# Fitting a Minibinder to Ribosomal Protein uL23

The surface to be covered on uL23, a protein of the large ribosomal subunit, brings together a short strand, parts of neighbouring helices and several loops, including both ends of the chain. The binder is a helical miniprotein of 94 residues. All structures and effects on binding described here are computed, not measured in a laboratory.

Target sequence: MKSIDPRHYDVIVAPVVTEKSTMASEHNKVVFKVQGGATKPQIKEAVEKLFDVKVKSVNTLVRKGKTKAFRGTFGTQSDVKRAVVTLEEGHRIDVTTGL

Starting binder: SPEDERAARELVAEAKRILRAVERLEEEPPSEEKLSELRALLRRVDAAAARAKAEFKRTRSERFKQRFWRLLMLLQFLSEQVLVLIAADEARRQ

Modelled complex:
């Protein structure tokens, strides 16, 4: 296992709000916005270390940013990379923990 | 350091106030007043998130770096939740 690198904090950019189940046991997947260059192993390690959980799998997708005409303003939107992180059974992430 | 402890305490208190406001507003029916409050809350939560990010970058303590990072994740989650509430309120009015 590699030593902890401060750059692991940069891998996970923000949690993403998803559709909410009314049943507590239905959510073993967490979605994060991640750094565009982050690989599945990097995401897995960052989540496991920073949230103290075990990750079963990571699926990534990239939403392409727009680089064409911007109504009233010229600009370029950055690509957005998301990771769907599936946790091992019995593990979950609660971002409100510690309040 | 005393600076880290003070900043963390202040951000935790602000995050708790924001969380309570989100919970209250989530229960209210759509209205222009609710939408106005949600927009004000969005600015407040985004300001708190910006401070948490600044403290995360400033601190040299690994313990407080982890704490400020967790606060940042929470505040970003709350910001997204407020945005969802705004969109839902606008959809019902339009």

The starting binder, our first working design, has no reliably predicted position on the target.

## The binder's third helix

Q: Would Arg63 to Glu, Phe77 to Arg and Arg93 to Leu, made together, be a gain or a loss for predicted binding?

A: A loss. Neither version docks convincingly, so contacts cannot explain it, and no single substitution can be blamed. All three are dropped.

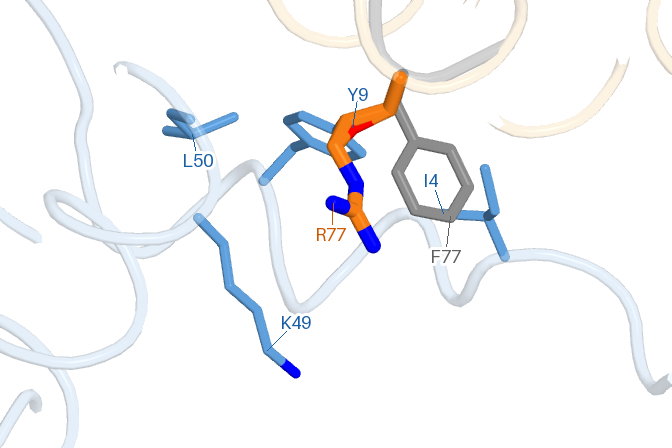
Phe77 to Arg near target Ile4, Tyr9, Lys49 and Leu50, with the old binder overlaid on the new pose, the old side chain gray, the new one orange and target residues blue. Each close-up shows one of several predicted models, with close polar atoms joined by dashes; the discussion ignores those that don't recur across predictions.

Q: If you try Arg70 to Gln, what outcome do you anticipate?

A: Essentially no change in predicted binding. The binder's placement remains uncertain, and Arg70 stays.

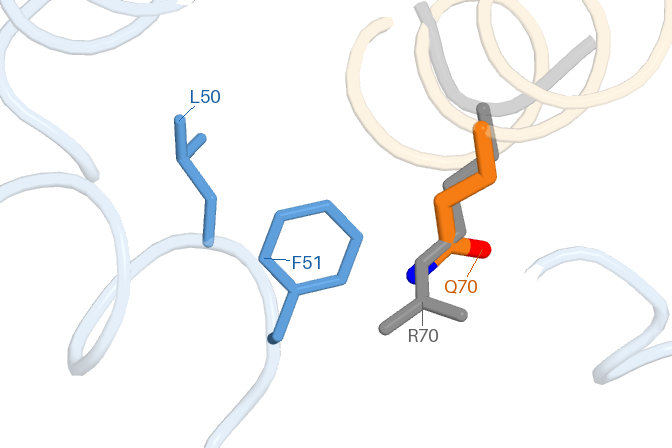
Arg70 to Gln, with target Leu50 and Phe51.

Q: What is the net effect of changing Glu62 to Phe?

A: A net loss in predicted binding. An aromatic ring replaces a charge, but there is no dependable pose to show why that matters. Glu62 remains.

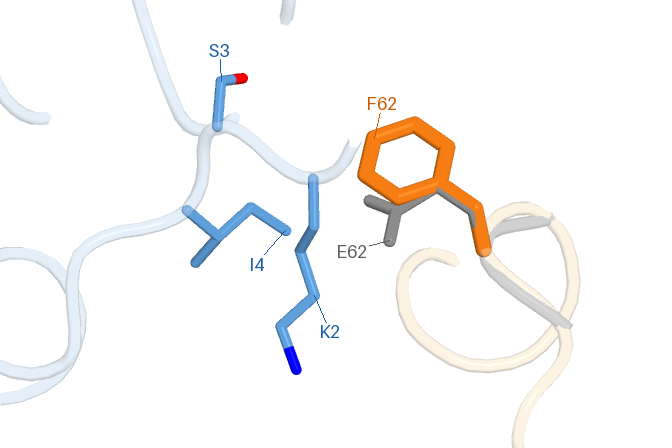
Glu62 to Phe near target Lys2, Ser3 and Ile4, with the old binder overlaid on the new pose.

Q: Is Glu62 to Trp likely to hurt the interaction?

A: Yes, it is predicted to hurt. This larger ring also leaves the docking unresolved, and we keep the starting sequence.

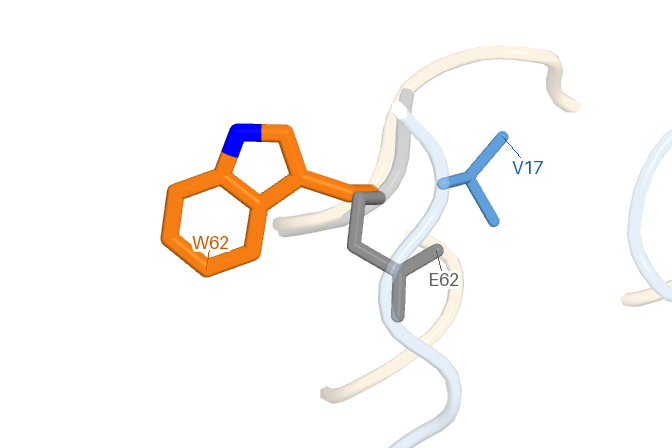
Glu62 to Trp near target Val17, with the old binder overlaid on the new pose.

Q: Would Gln66 to Leu be a gain or a loss?

A: A large predicted gain. The binder now takes up a definite position, with Leu66 against target Tyr9 and Leu50 and its backbone hydrogen-bonded to Tyr9. Replacing a polar amide with a hydrocarbon side chain plausibly gives the helix an anchor on this hydrophobic patch. Leu66 enters the working design.

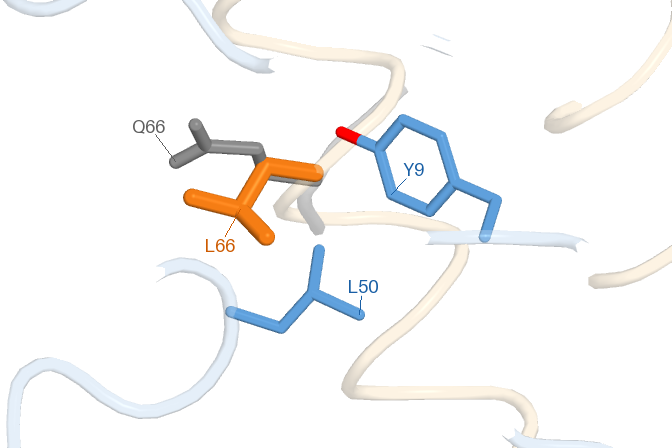
Gln66 to Leu, with target Tyr9 and Leu50.

## The two ends of the target chain

Q: What do you expect from Ala15 to Tyr, in the binder's first helix?

A: A steep decline in predicted binding. Ala15 just grazes Leu99, the target's terminal residue, and with tyrosine the binder has no reliable placement. The ring may be too large for the space, and alanine stays.

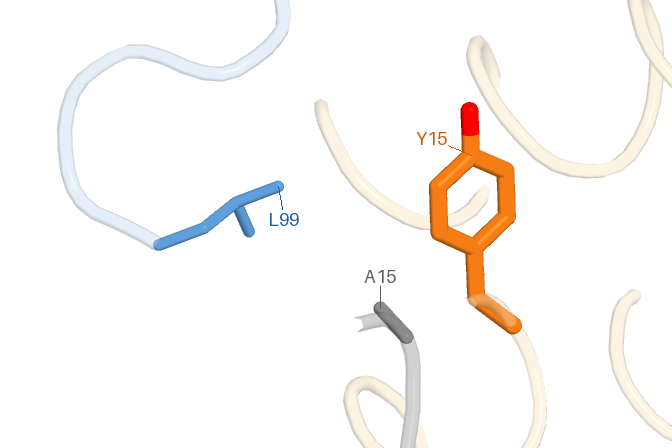
Ala15 to Tyr, with target Leu99.

Q: What is the net effect of Glu62 to Pro, in the third helix?

A: No appreciable effect is predicted. Glutamate's hydrogen bond to target Ser3 gives way to proline resting against target Met1, perhaps an even trade. The working design keeps Glu62.

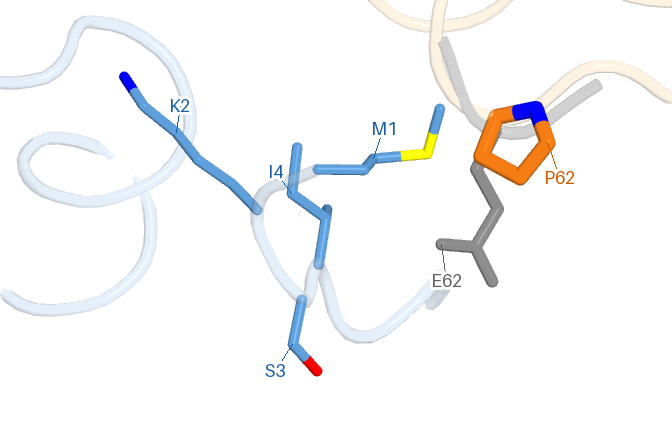
Glu62 to Pro, with target Met1, Lys2, Ser3 and Ile4.

## The target's strand and its surroundings

Q: Is Met73 to Glu, midway along the third helix, likely to hurt?

A: Yes, predicted binding falls sharply. Met73 lies against Ala14 in the target's strand, whereas the glutamate variant has no settled pose. Burying a charge against this nonpolar surface is probably costly. Methionine is retained.

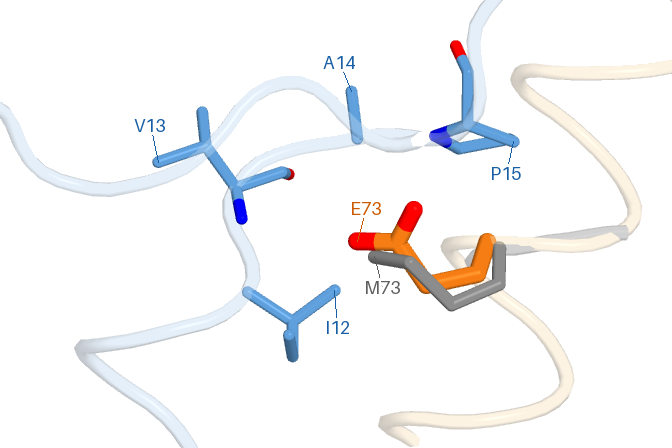
Met73 to Glu near target Ile12, Val13, Ala14 and Pro15, with the variant overlaid on the earlier design's pose.

Q: Would Leu66 to His be a gain or a loss?

A: A predicted gain. Histidine keeps the packing against target Tyr9 and Leu50 and the backbone hydrogen bond to Tyr9. It also reaches target Ile4 and hydrogen-bonds to the backbone of Leu50, while binder Arg70 loses its own bond to that backbone. A ring that can both pack and donate a hydrogen bond seems well suited here. His66 is carried forward.

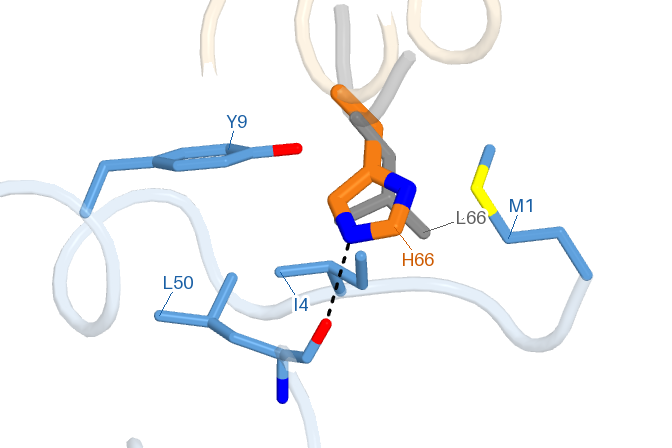
Leu66 to His, with target Met1, Ile4, Tyr9 and Leu50.

Q: If you try Phe56 to Asn, in the second helix, what do you anticipate?

A: A large decline in predicted binding. Phe56 presses against target Tyr9, and with the small, polar asparagine the docking becomes uncertain. This suggests that aromatic packing from the second helix helps hold the binder in place. Phe56 stays.

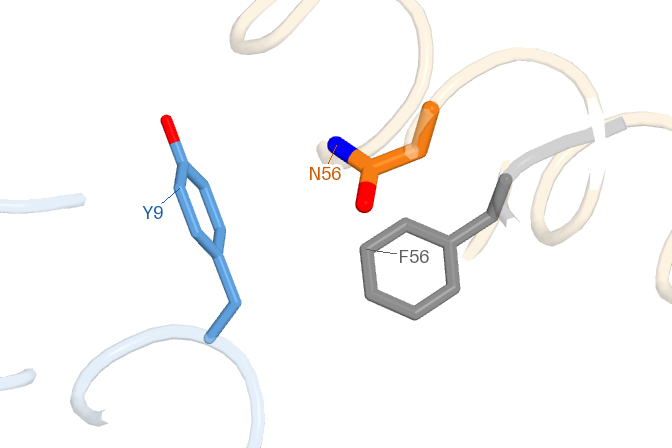
Phe56 to Asn, with target Tyr9.

Q: What is the net effect of Glu80 to Tyr, farther along the third helix?

A: A large net loss in predicted binding. Glu80 sits against target Val17. Tyrosine keeps that contact, adds target Val16 and hydrogen-bonds to the backbone of Val17, so the contacts do not explain the loss. Touching more of the target does not guarantee a better design, and Glu80 remains.

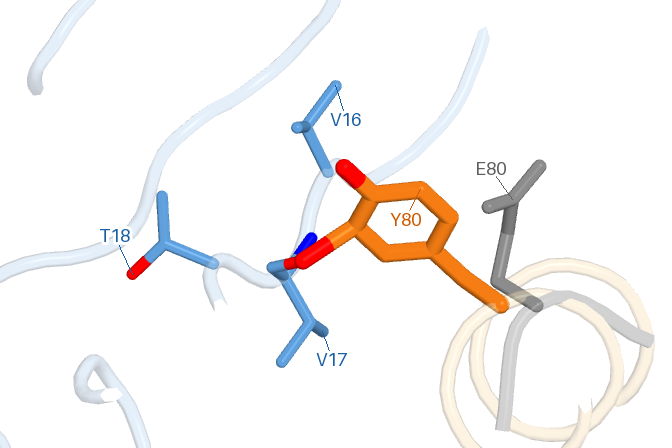
Glu80 to Tyr, with target Val16, Val17 and Thr18.

## The target's tail and the adjoining face

Q: Is Leu74 to Ser, in the third helix, likely to hurt the interaction?

A: No, it is predicted to help. Leu74 contacts Val95, Thr96 and Leu99 in the target's C-terminal tail. Serine still touches Leu99 and forms a hydrogen bond to the backbone of Val95. Meanwhile, binder Ala15 settles against target Leu99, and binder Leu78 against target Thr96. The smaller side chain may let the tail lie closer while giving its backbone a polar partner. Ser74 joins the working design.

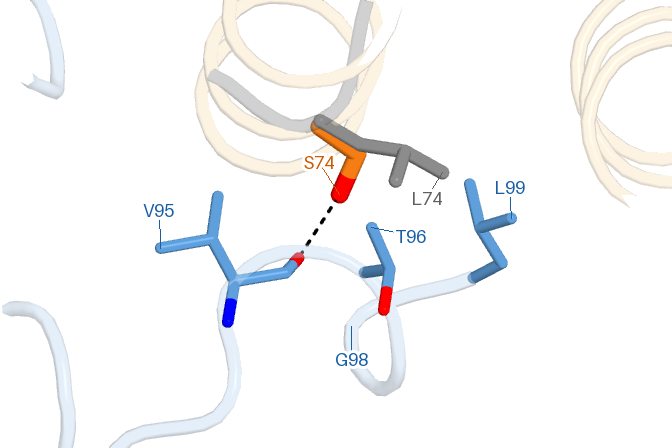
Leu74 to Ser, with target Val95, Thr96, Gly98 and Leu99.

Q: Would Arg63 to Glu, His66 to Leu and Glu80 to Gln together be a gain or a loss?

A: Neither, as predicted binding stays about level. Position 63 gives up a faint contact with target Met1. Leu66 packs against target Tyr9 and Leu50 but lacks histidine's contact with Ile4 and its bond to the Leu50 backbone. Binder Arg70 takes over that bond and loses its packing against target Phe51. Gln80 stays on target Val17 and adds hydrogen bonds to the backbones of Pro15 and Val17, which an amide can donate and a carboxylate cannot. Gains and losses may cancel, and none of the three is adopted.

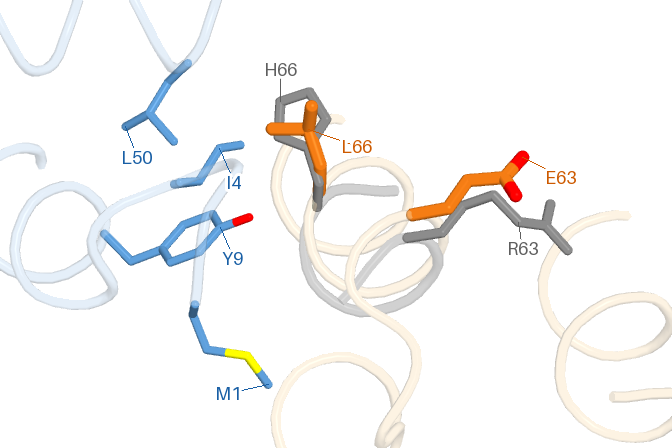
His66 to Leu and Arg63 to Glu, with target Met1, Ile4, Tyr9 and Leu50.

Q: What do you anticipate from combining Lys16 to Arg, Phe77 to Met and Val84 to Ile?

A: An improvement in predicted binding. In the first helix, Arg16 lies against target Leu99, which lysine only brushes. In the third, Met77 keeps phenylalanine's contacts with target Pro15, Val17 and Val95, exchanging Thr96 for Asp94. Ile84 covers target Val17, Thr18 and Glu19, where valine scarcely reaches Val17.

The neighbours adjust too. Binder Arg70 trades packing against target Phe51 for hydrogen bonds to the backbones of Leu50 and Thr97. Binder Met73 shifts from target Ala14 to Pro15, and binder Leu78 leaves target Thr96. Fuller packing at the edges may explain the gain, but no one substitution can take the credit. All three are carried forward.

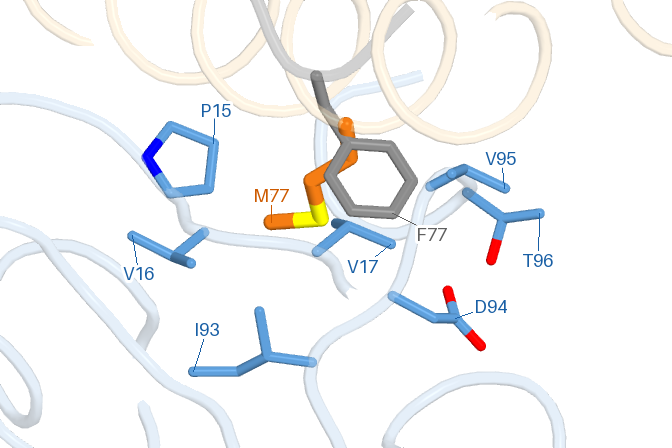
Phe77 to Met, with target residues including Pro15, Val17, Asp94, Val95 and Thr96.

Q: What is the net effect of Gln81 to Met, in the third helix?

A: Practically none is predicted. Methionine firms up a marginal contact with target Val95, while binder Val12 and Leu19 gain packing against target Leu99 and Val95, respectively. These extra contacts bring no evident benefit, and Gln81 stays.

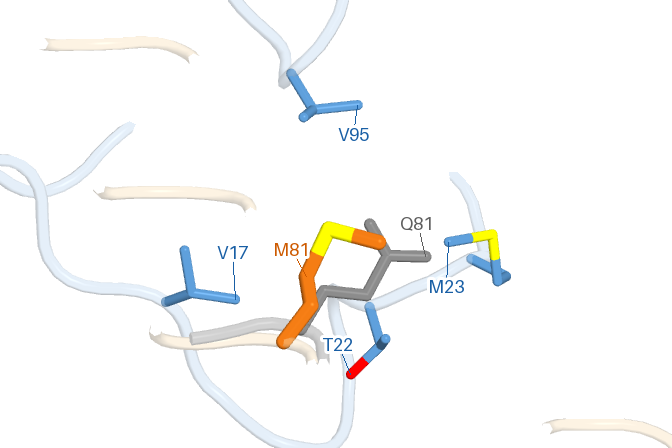
Gln81 to Met, with target Val17, Thr22, Met23 and Val95.

Q: Are Arg16 to Gln, Leu19 to Val and Leu78 to Phe together likely to hurt?

A: Yes, predicted binding is far worse. Gln16 still meets target Leu99, but Val19 loses leucine's light contacts with the tail. Phe78 presses on target Thr96 and Leu99, where leucine only skims Val95. Binder Arg70 returns to packing against target Phe51 and loses its bonds to the Leu50 and Thr97 backbones, while binder Met73 loses contact with Phe51. The bulky ring may displace the tail, although this trial cannot separate the three substitutions. All are discarded.

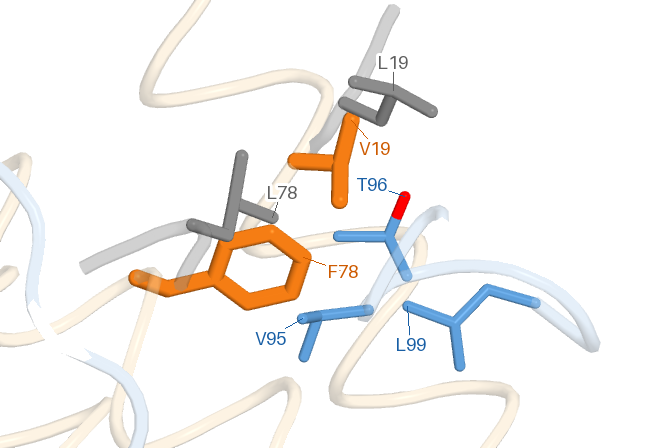
Leu78 to Phe and Leu19 to Val, with target Val95, Thr96 and Leu99.

## The whole interface

The best design carries Lys16 to Arg, Gln66 to His, Leu74 to Ser, Phe77 to Met and Val84 to Ile. It has a confidently modelled interface and is predicted to bind far better than the starting binder.

Final sequence: SPEDERAARELVAEARRILRAVERLEEEPPSEEKLSELRALLRRVDAAAARAKAEFKRTRSERFKHRFWRLLMSLQMLSEQVLILIAADEARRQ

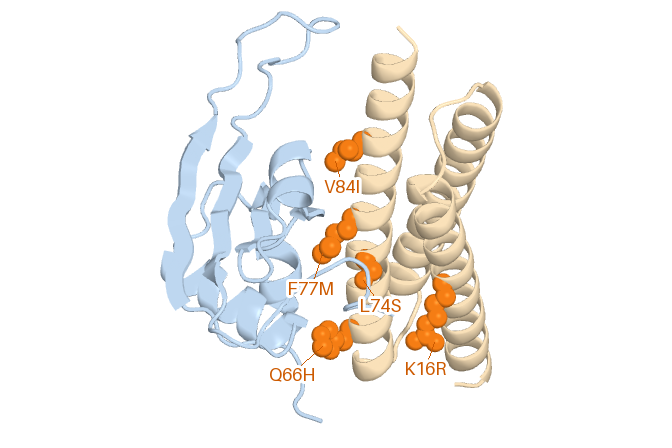
The final complex, with the target pale blue, the binder pale orange and side chains that differ from the start shown as orange spheres.

The predictions favor a binder whose third helix is anchored at target Tyr9 and Leu50. Binder position 66 needs a side chain that packs there: leucine serves, and histidine, which also bonds to the target backbone, does better in a direct comparison. The aromatic Phe56 supports this patch, alongside binder Lys65 and Trp69, while binder Arg70 hydrogen-bonds to the backbones of target Leu50, Phe51 and Thr97.

Along the target's stretch from Pro15 to Glu19, the favored design offers nonpolar side chains at 73, 77 and 84, flanked by Gln76 and Glu80. Facing the tail, it has a small hydrogen-bonding residue at 74, with Ala15 and Arg16 against target Leu99. The choices at 16, 77 and 84 are supported only as a group.

The predictions argue against a negative charge at binder position 73, a small polar residue at 56, tyrosine at 15 or 80, and the combination of Gln16, Val19 and Phe78. Aromatic rings at 62 also fare poorly, though they are tested only in a binder with no settled pose. Overall, the predictions favor covering this target's hydrophobic patches, pairing with its exposed backbone and leaving room for its tail.